Interviewer: What surface does this nanobody cover on its target, a JAB domain-containing protein?

Designer: A mostly helical patch, where tryptophans and small aliphatic side chains lie beside charged residues. All the structures here are computed, and every shift in binding is a prediction, not a measurement.

Interviewer: The target sequence is: MIEAGVVIDTDGKPIHWHLPPGRSGGSLPDSRELWTIIWENRDRISGFAHTHPWNGDAWPSGTDITTFEAIEAALGRELSWWVVTLDQVALIRRDHDTHGPPYQWGVHKLRANEPEPAWVDRLRELSRGSTP

The starting nanobody, numbered sequentially like the target, is: QVQLVESGGGLVQAGGSLRLSCAASGSTSNILVVGWYRQAPGKERELVAAILIDSGSTYYADSVKGRFTISRDNAKNTVYLQMNSLKPEDTAVYYCAALKGGPFQLYWGQGTQVTVSS

The predicted pose of the binder on its target:
């Protein structure tokens, strides 16, 4: 089981599947290619999803949060971040219901009665084994 | 690690110009983008301008388009912000920041004050 990522547009459609060399069960390396895709699509990107390739809690790590903050600051805008485990999906965003900036991170784990985004099944597939 | 040192801030009358410099030192390989940010008291920090190091592609916030120009001198590891036609609302602490890959991490300078008097 290895990590995989996807850049998602404002219509919820994949722009770019991020499957860099050196990805593992515990890491998803960045790349110049990933940054270039994010930068060039900055007006139409909604967010980025990546897998934690295990069953259980879809919670962002401290390293994930550091990356979210760096990318949002570099772009000058907020994004939707998704963490996907084998059995859970979480959406991570700045929580605008909190009292003023800087806004805290909010985590919404999808409930059993909420449909998963259409790209989730493919992302999990790419995380389960060797690249086809 | 990357160290960023800003210079060129100061007090200027409205309509005037300043040129900010951001000199990078240390492990400067794999810097992907350098940006200038500003923060006025009680306001959120905002991205003002950015330049991709490899391609030279630039970005400007709407509030500064046509007045500010970002540029680079790769031989000196330095990025510049030329600020023309300055307005009192440009008053802020200006920070440079560099996004480095492997892993993605943003490094900040300590900031330089720009004050535009009316």

Each trial is compared with the parent, the best design so far. What does L32Q do in the binder's CDR1?

Designer: L32 rests against the target's W35, and replacing it is expected to reduce affinity. Glutamine touches W35 and the target's R32, but its polar amide is probably a poorer partner for the indole ring.

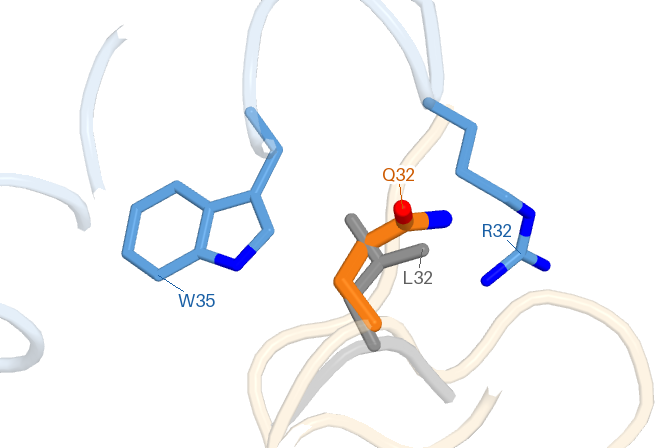
L32Q is shown with target R32 and W35, with the old side chain gray, the new one orange and target residues blue. The close-ups each come from a single predicted structure, whose polar contacts are dashed; the text follows the consensus of the predictions, so the two can differ.

Interviewer: And L32V, at that same contact with W35?

Designer: This too is expected to reduce affinity. Valine reaches target R32 and W35, but the binder's N30 and G102 lose hydrogen bonds, while its I31 gains one. The shorter side chain may seat the loop less well.

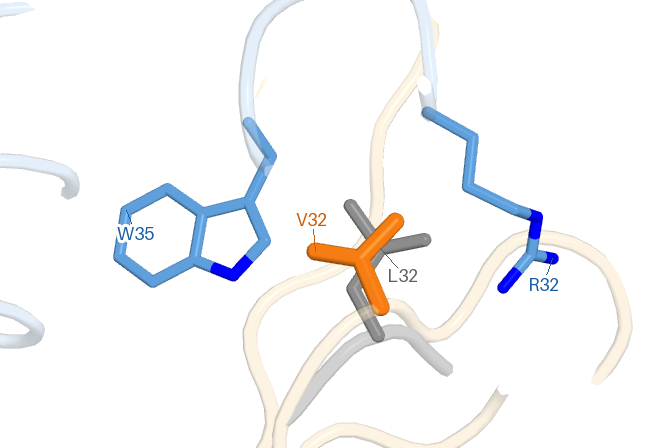
L32V is shown with target R32 and W35.

Interviewer: In CDR2, Y59 lies against the target's W39. What about Y59D?

Designer: It is expected to enhance affinity, and becomes the parent. Aspartate still touches W39 and forms a salt bridge with R42, in a target loop. The binder's S57 also gains a hydrogen bond to W39. Pairing opposite charges is the likely benefit.

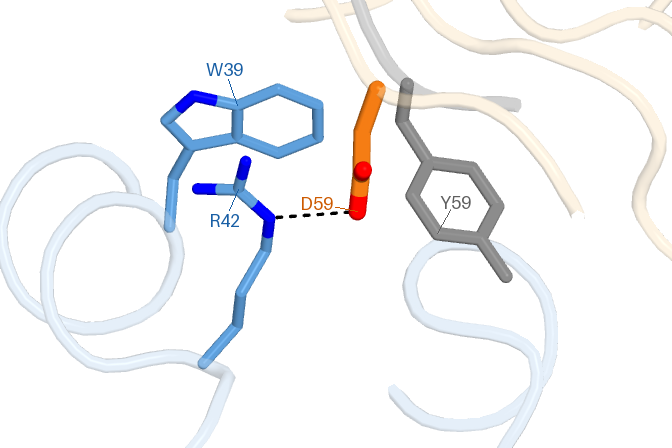
Y59D is shown with target W39 and R42.

Interviewer: Next come L32F and V33L together in CDR1.

Designer: In this parent, L32 touches target R32 and W35, and V33 touches W35. The pair is expected to leave affinity about the same, so the parent stays. Phenylalanine adds target S31 and leucine adds W39, while the binder's N30 loses its hydrogen bond. Gains and losses may cancel, but the two effects can't be separated.

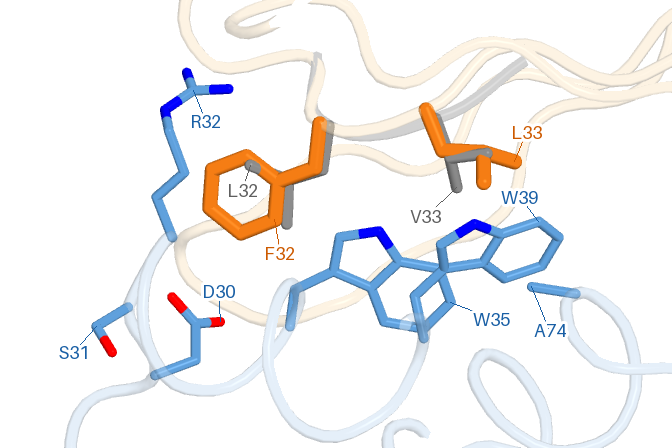
L32F and V33L are shown with target D30, S31, R32, W35, W39 and A74.

Interviewer: What happens with A50W, where a CDR2 alanine meets the target's W39?

Designer: Affinity is expected to fall sharply. The tryptophan still meets W39, but the binder's S57 loses its hydrogen bond there and framework L47 leaves target G76. The large ring probably crowds a spot that suits a methyl group.

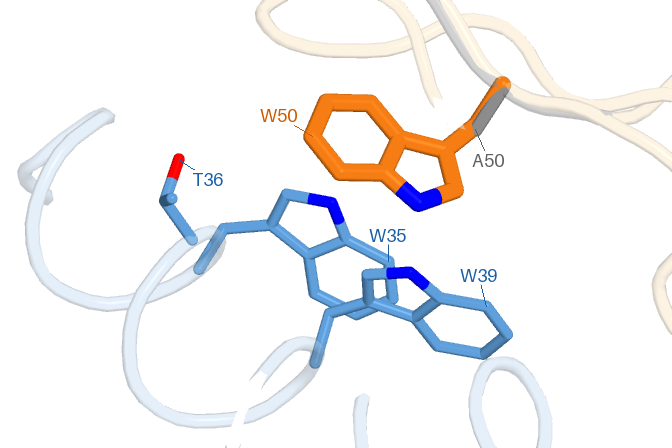
A50W is shown with target W35, T36 and W39, with the old binder laid onto the new pose.

Interviewer: How about P103K with F104W, in CDR3?

Designer: P103 has no consistent contact, while F104 nestles among target S31, L34, W35, T67 and I71. Together the substitutions are expected to reduce affinity. Lysine only grazes target D30. Tryptophan keeps most of the old partners, reaches P29 and D30, and hydrogen-bonds to L28's backbone, yet the binder's L99 loses A70. The bigger ring may displace its neighbours, or losing proline may loosen the loop.

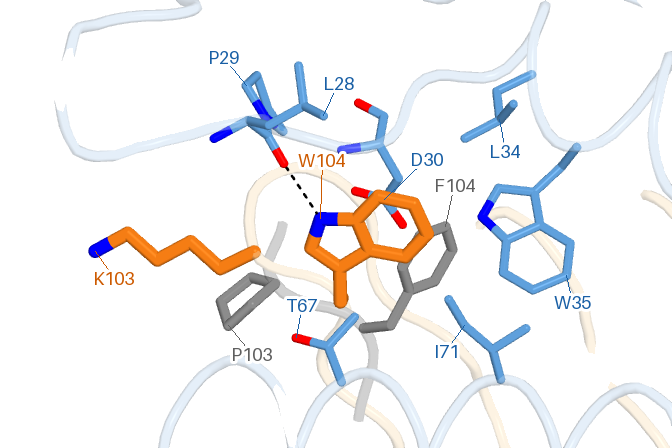
F104W and P103K are shown with target L28, P29, D30, L34, W35, T67 and I71.

Interviewer: L99, also in CDR3, touches target W35, A70 and A74. What does L99P do?

Designer: A large reduction in affinity is expected. Proline retains only W35, and the nanobody settles in a different position, shedding contacts from its L47, L52 and S57. Leucine probably bridges the two target helices in a way the short, rigid proline cannot.

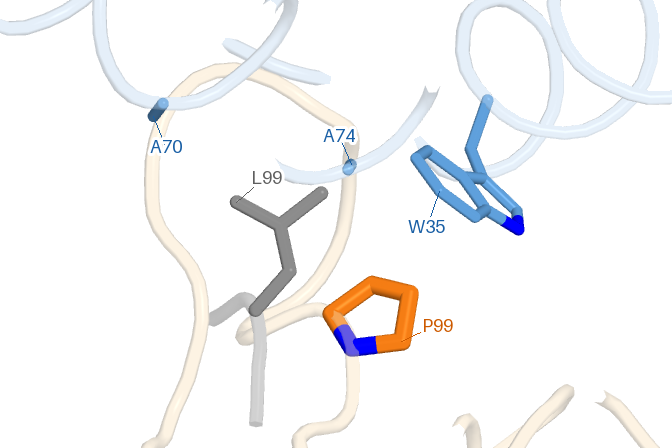
L99P is shown with target W35, A70 and A74.

Interviewer: And Q105G with L106I, further along that loop?

Designer: Q105 brushes the target's A70, and L106 rests against it. This pair is expected to enhance affinity, so both are carried forward. Glycine stays marginal, while isoleucine covers A70, A73 and A74. Its branched shape may suit that alanine-rich surface, though glycine's flexibility could also contribute.

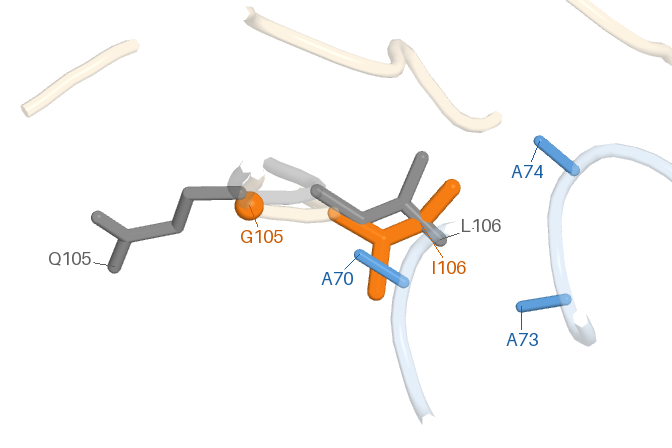
L106I and Q105G are shown with target A70, A73 and A74.

Interviewer: Back in CDR1, V33 touches the target's W35. What about V33M?

Designer: Enhanced affinity is expected, making this the new parent. Methionine spans target W35, W39 and A74. In the binder's framework, L47 gains W39, and Y37 moves its backbone hydrogen bond from target A73 to A74. A long, flexible side chain plausibly fills space that valine leaves open.

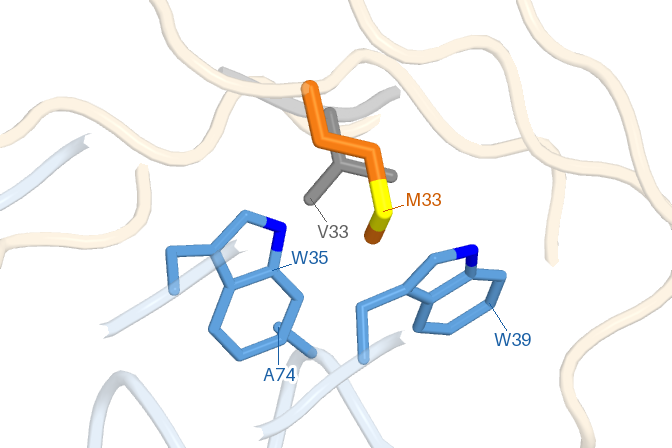
V33M is shown with target W35, W39 and A74.

Interviewer: What comes of L32W with G101N?

Designer: L32 now touches target S31, R32 and W35, and G101 in CDR3 skims S31. The combination is expected to reduce affinity greatly. The prediction yields no reliable placement for the binder, so new contacts can't be read. Crowding near S31 is conceivable, from either substitution.

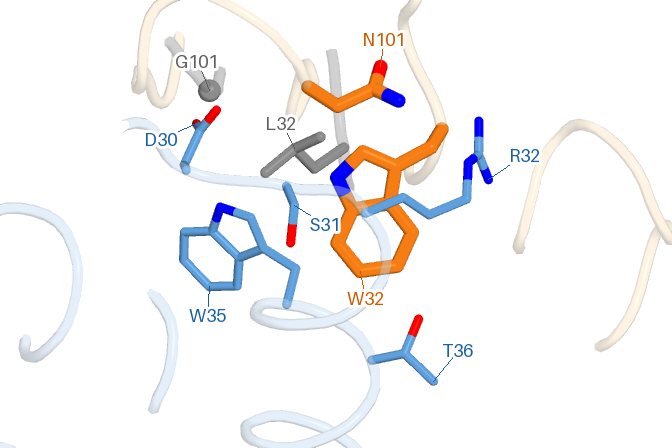
L32W and G101N are shown with target D30, S31, R32, W35 and T36.

Interviewer: D59 pairs with the target's R42. How does D59L fare?

Designer: It is expected to reduce affinity. Leucine touches W39 and R42 but cannot form the salt bridge. Since aspartate outperforms both tyrosine and leucine, charge seems more useful here than hydrophobic contact.

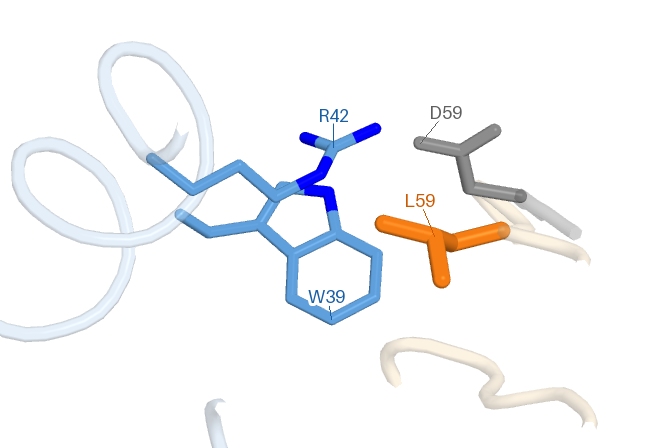
D59L is shown with target W39 and R42.

Interviewer: And L32I, where leucine meets target S31, R32 and W35?

Designer: Essentially no change in affinity is expected, and leucine stays. Isoleucine keeps R32 and W35 but not S31, and the binder's S29 gains a backbone hydrogen bond to R32. An aliphatic residue of equal size appears to serve about equally well.

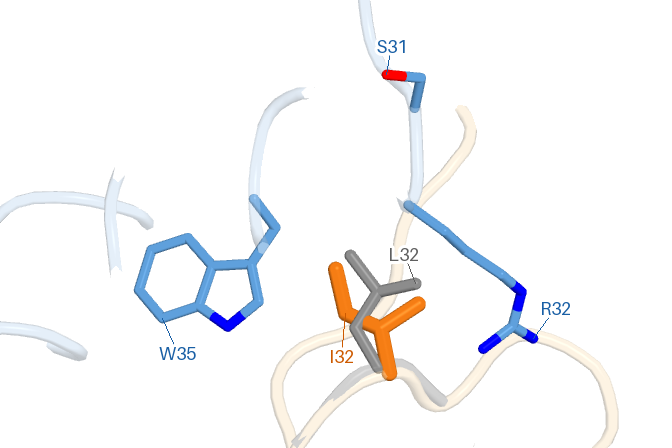
L32I is shown with target S31, R32 and W35.

Interviewer: What about L99F, facing target W35, A70 and A74?

Designer: That is expected to reduce affinity markedly. Phenylalanine keeps those partners and adds I71, but the binder's F104 loses L34, W35 and T67. The two rings probably compete for space. Taken with proline, this suggests a close fit for leucine.

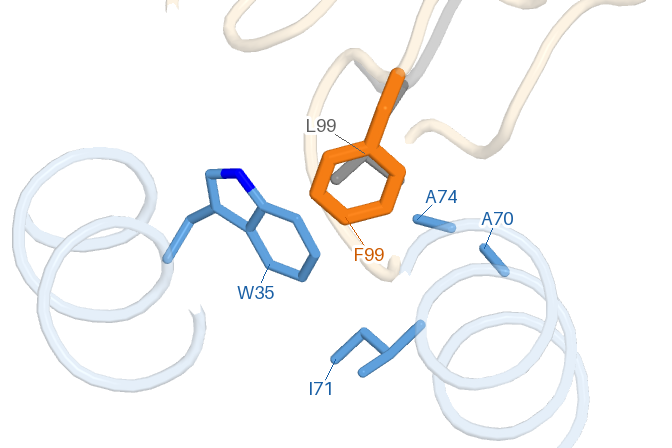
L99F is shown with target W35, A70, I71 and A74.

Interviewer: What does L32Y do at the contact with target S31, R32 and W35?

Designer: Expected affinity drops steeply, and the binder has no dependable modelled position, so contacts offer no explanation. Size alone is a doubtful cause, because phenylalanine is tolerated alongside V33L in an earlier parent. The hydroxyl may be hard to accommodate, or the binder's M33 may leave less room.

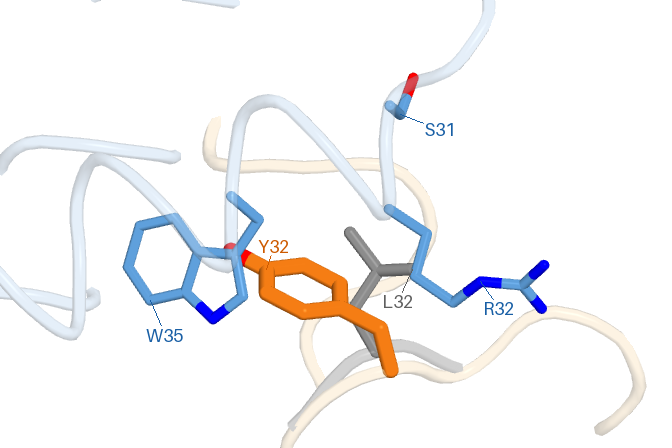
L32Y is shown with target S31, R32 and W35, with the variant laid onto the earlier design's pose.

Interviewer: Now L52Y in CDR2, together with G102T in CDR3.

Designer: L52 leans on the target's W39, and G102's backbone hydrogen-bonds to target S31. The pair is expected to reduce affinity. Tyrosine touches W35, T36 and W39 and hydrogen-bonds to T36, while threonine keeps the backbone bond and adds another to S31. These added contacts don't explain the loss.

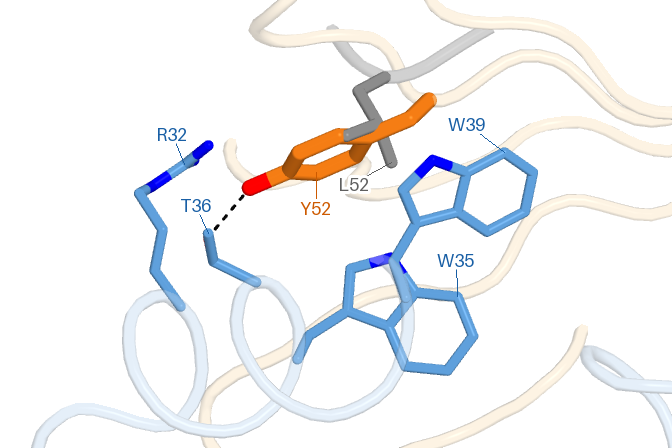
L52Y is shown with target R32, W35, T36 and W39.

Interviewer: G101 only skims the target's S31. What about G101I?

Designer: Affinity is expected to decline. Isoleucine reaches target D30, S31 and R32, but the binder's F104 loses L34. A greasy side chain probably gains little among those polar residues, and may distort a loop shaped around glycine.

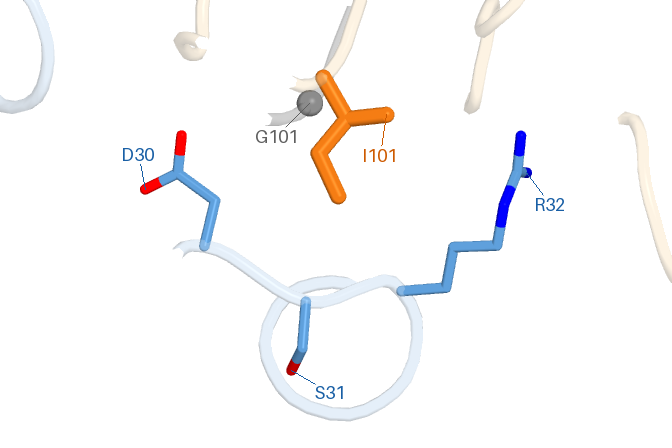
G101I is shown with target D30, S31 and R32.

Interviewer: And G105Y, where glycine lightly brushes the target's A70?

Designer: Affinity is expected to hold roughly steady, so glycine remains. Tyrosine lies against target T66, with no other contacts changing. This position probably sits at the rim, where bulk costs little and earns little.

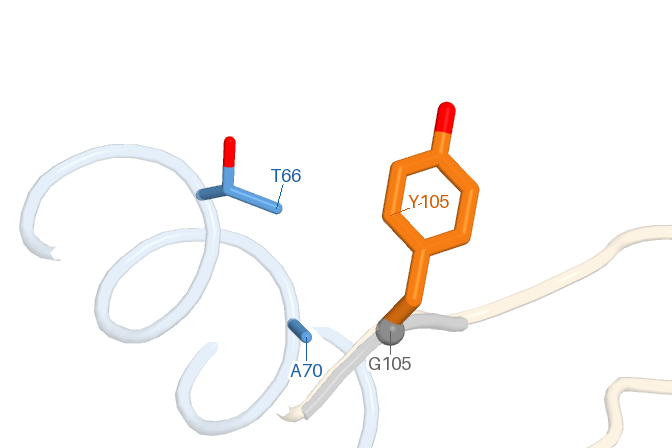
G105Y is shown with target T66 and A70.

Interviewer: What does L52Y do alone, replacing the leucine against target W39?

Designer: It is expected to reduce affinity substantially. Tyrosine touches W35 and W39, without the T36 hydrogen bond, and the binder's M33 loses A74. The ring may disturb the fit around the tryptophans. The milder loss with G102T suggests that threonine partly compensates, though it is never tried alone.

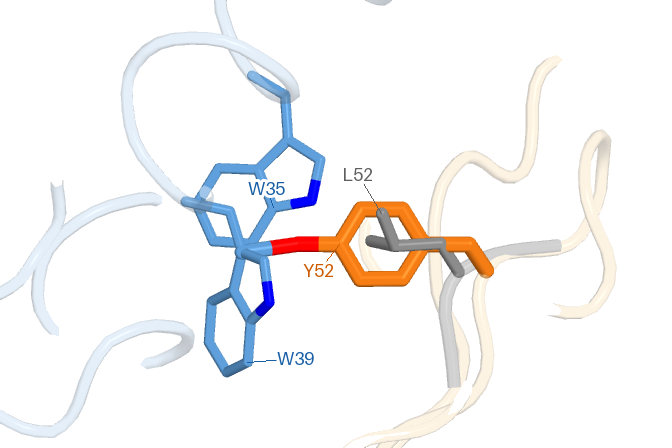
L52Y is shown with target W35 and W39.

Interviewer: Which design comes out best overall?

Designer: The one carrying V33M, Y59D, Q105G and L106I. Its interface is confidently predicted, and it is expected to have much higher affinity than the start.

Its sequence is: QVQLVESGGGLVQAGGSLRLSCAASGSTSNILMVGWYRQAPGKERELVAAILIDSGSTDYADSVKGRFTISRDNAKNTVYLQMNSLKPEDTAVYYCAALKGGPFGIYWGQGTQVTVSS

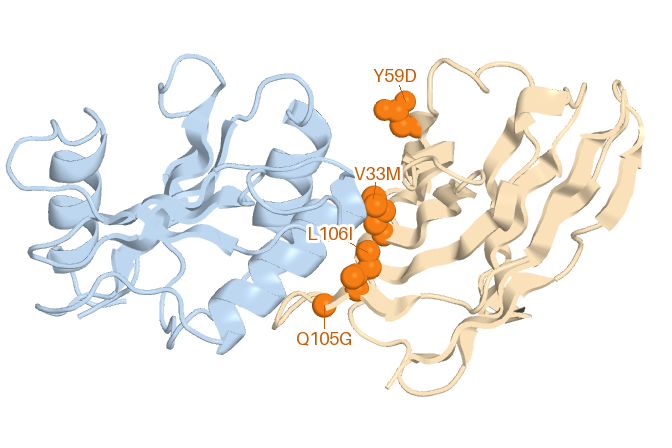
The final complex is shown with the target pale blue, the binder pale orange and side chains that differ from the start as orange spheres.

Interviewer: So what does this target want from a binder?

Designer: The predictions favor closely fitted hydrophobic side chains over the target's W35, W39 and the helix carrying A70, A73 and A74. On the binder, that means leucine or isoleucine at 32, methionine at 33, a small residue at 50, and leucines at 52 and 99. F104 sits among target L34, W35, T67 and I71, and I106, introduced with G105, covers the alanines.

Around that core, they favor aspartate at 59 for the target's R42. The binder's D54 pairs with target R32 and its Y37 bonds to A74's backbone, though neither is varied.

The substitutions to avoid are glutamine, valine or tyrosine at 32, tryptophan at 50, tyrosine at 52, proline or phenylalanine at 99, and isoleucine at 101. Extra contacts often fail to raise predicted affinity here, especially when they come at a neighbour's expense.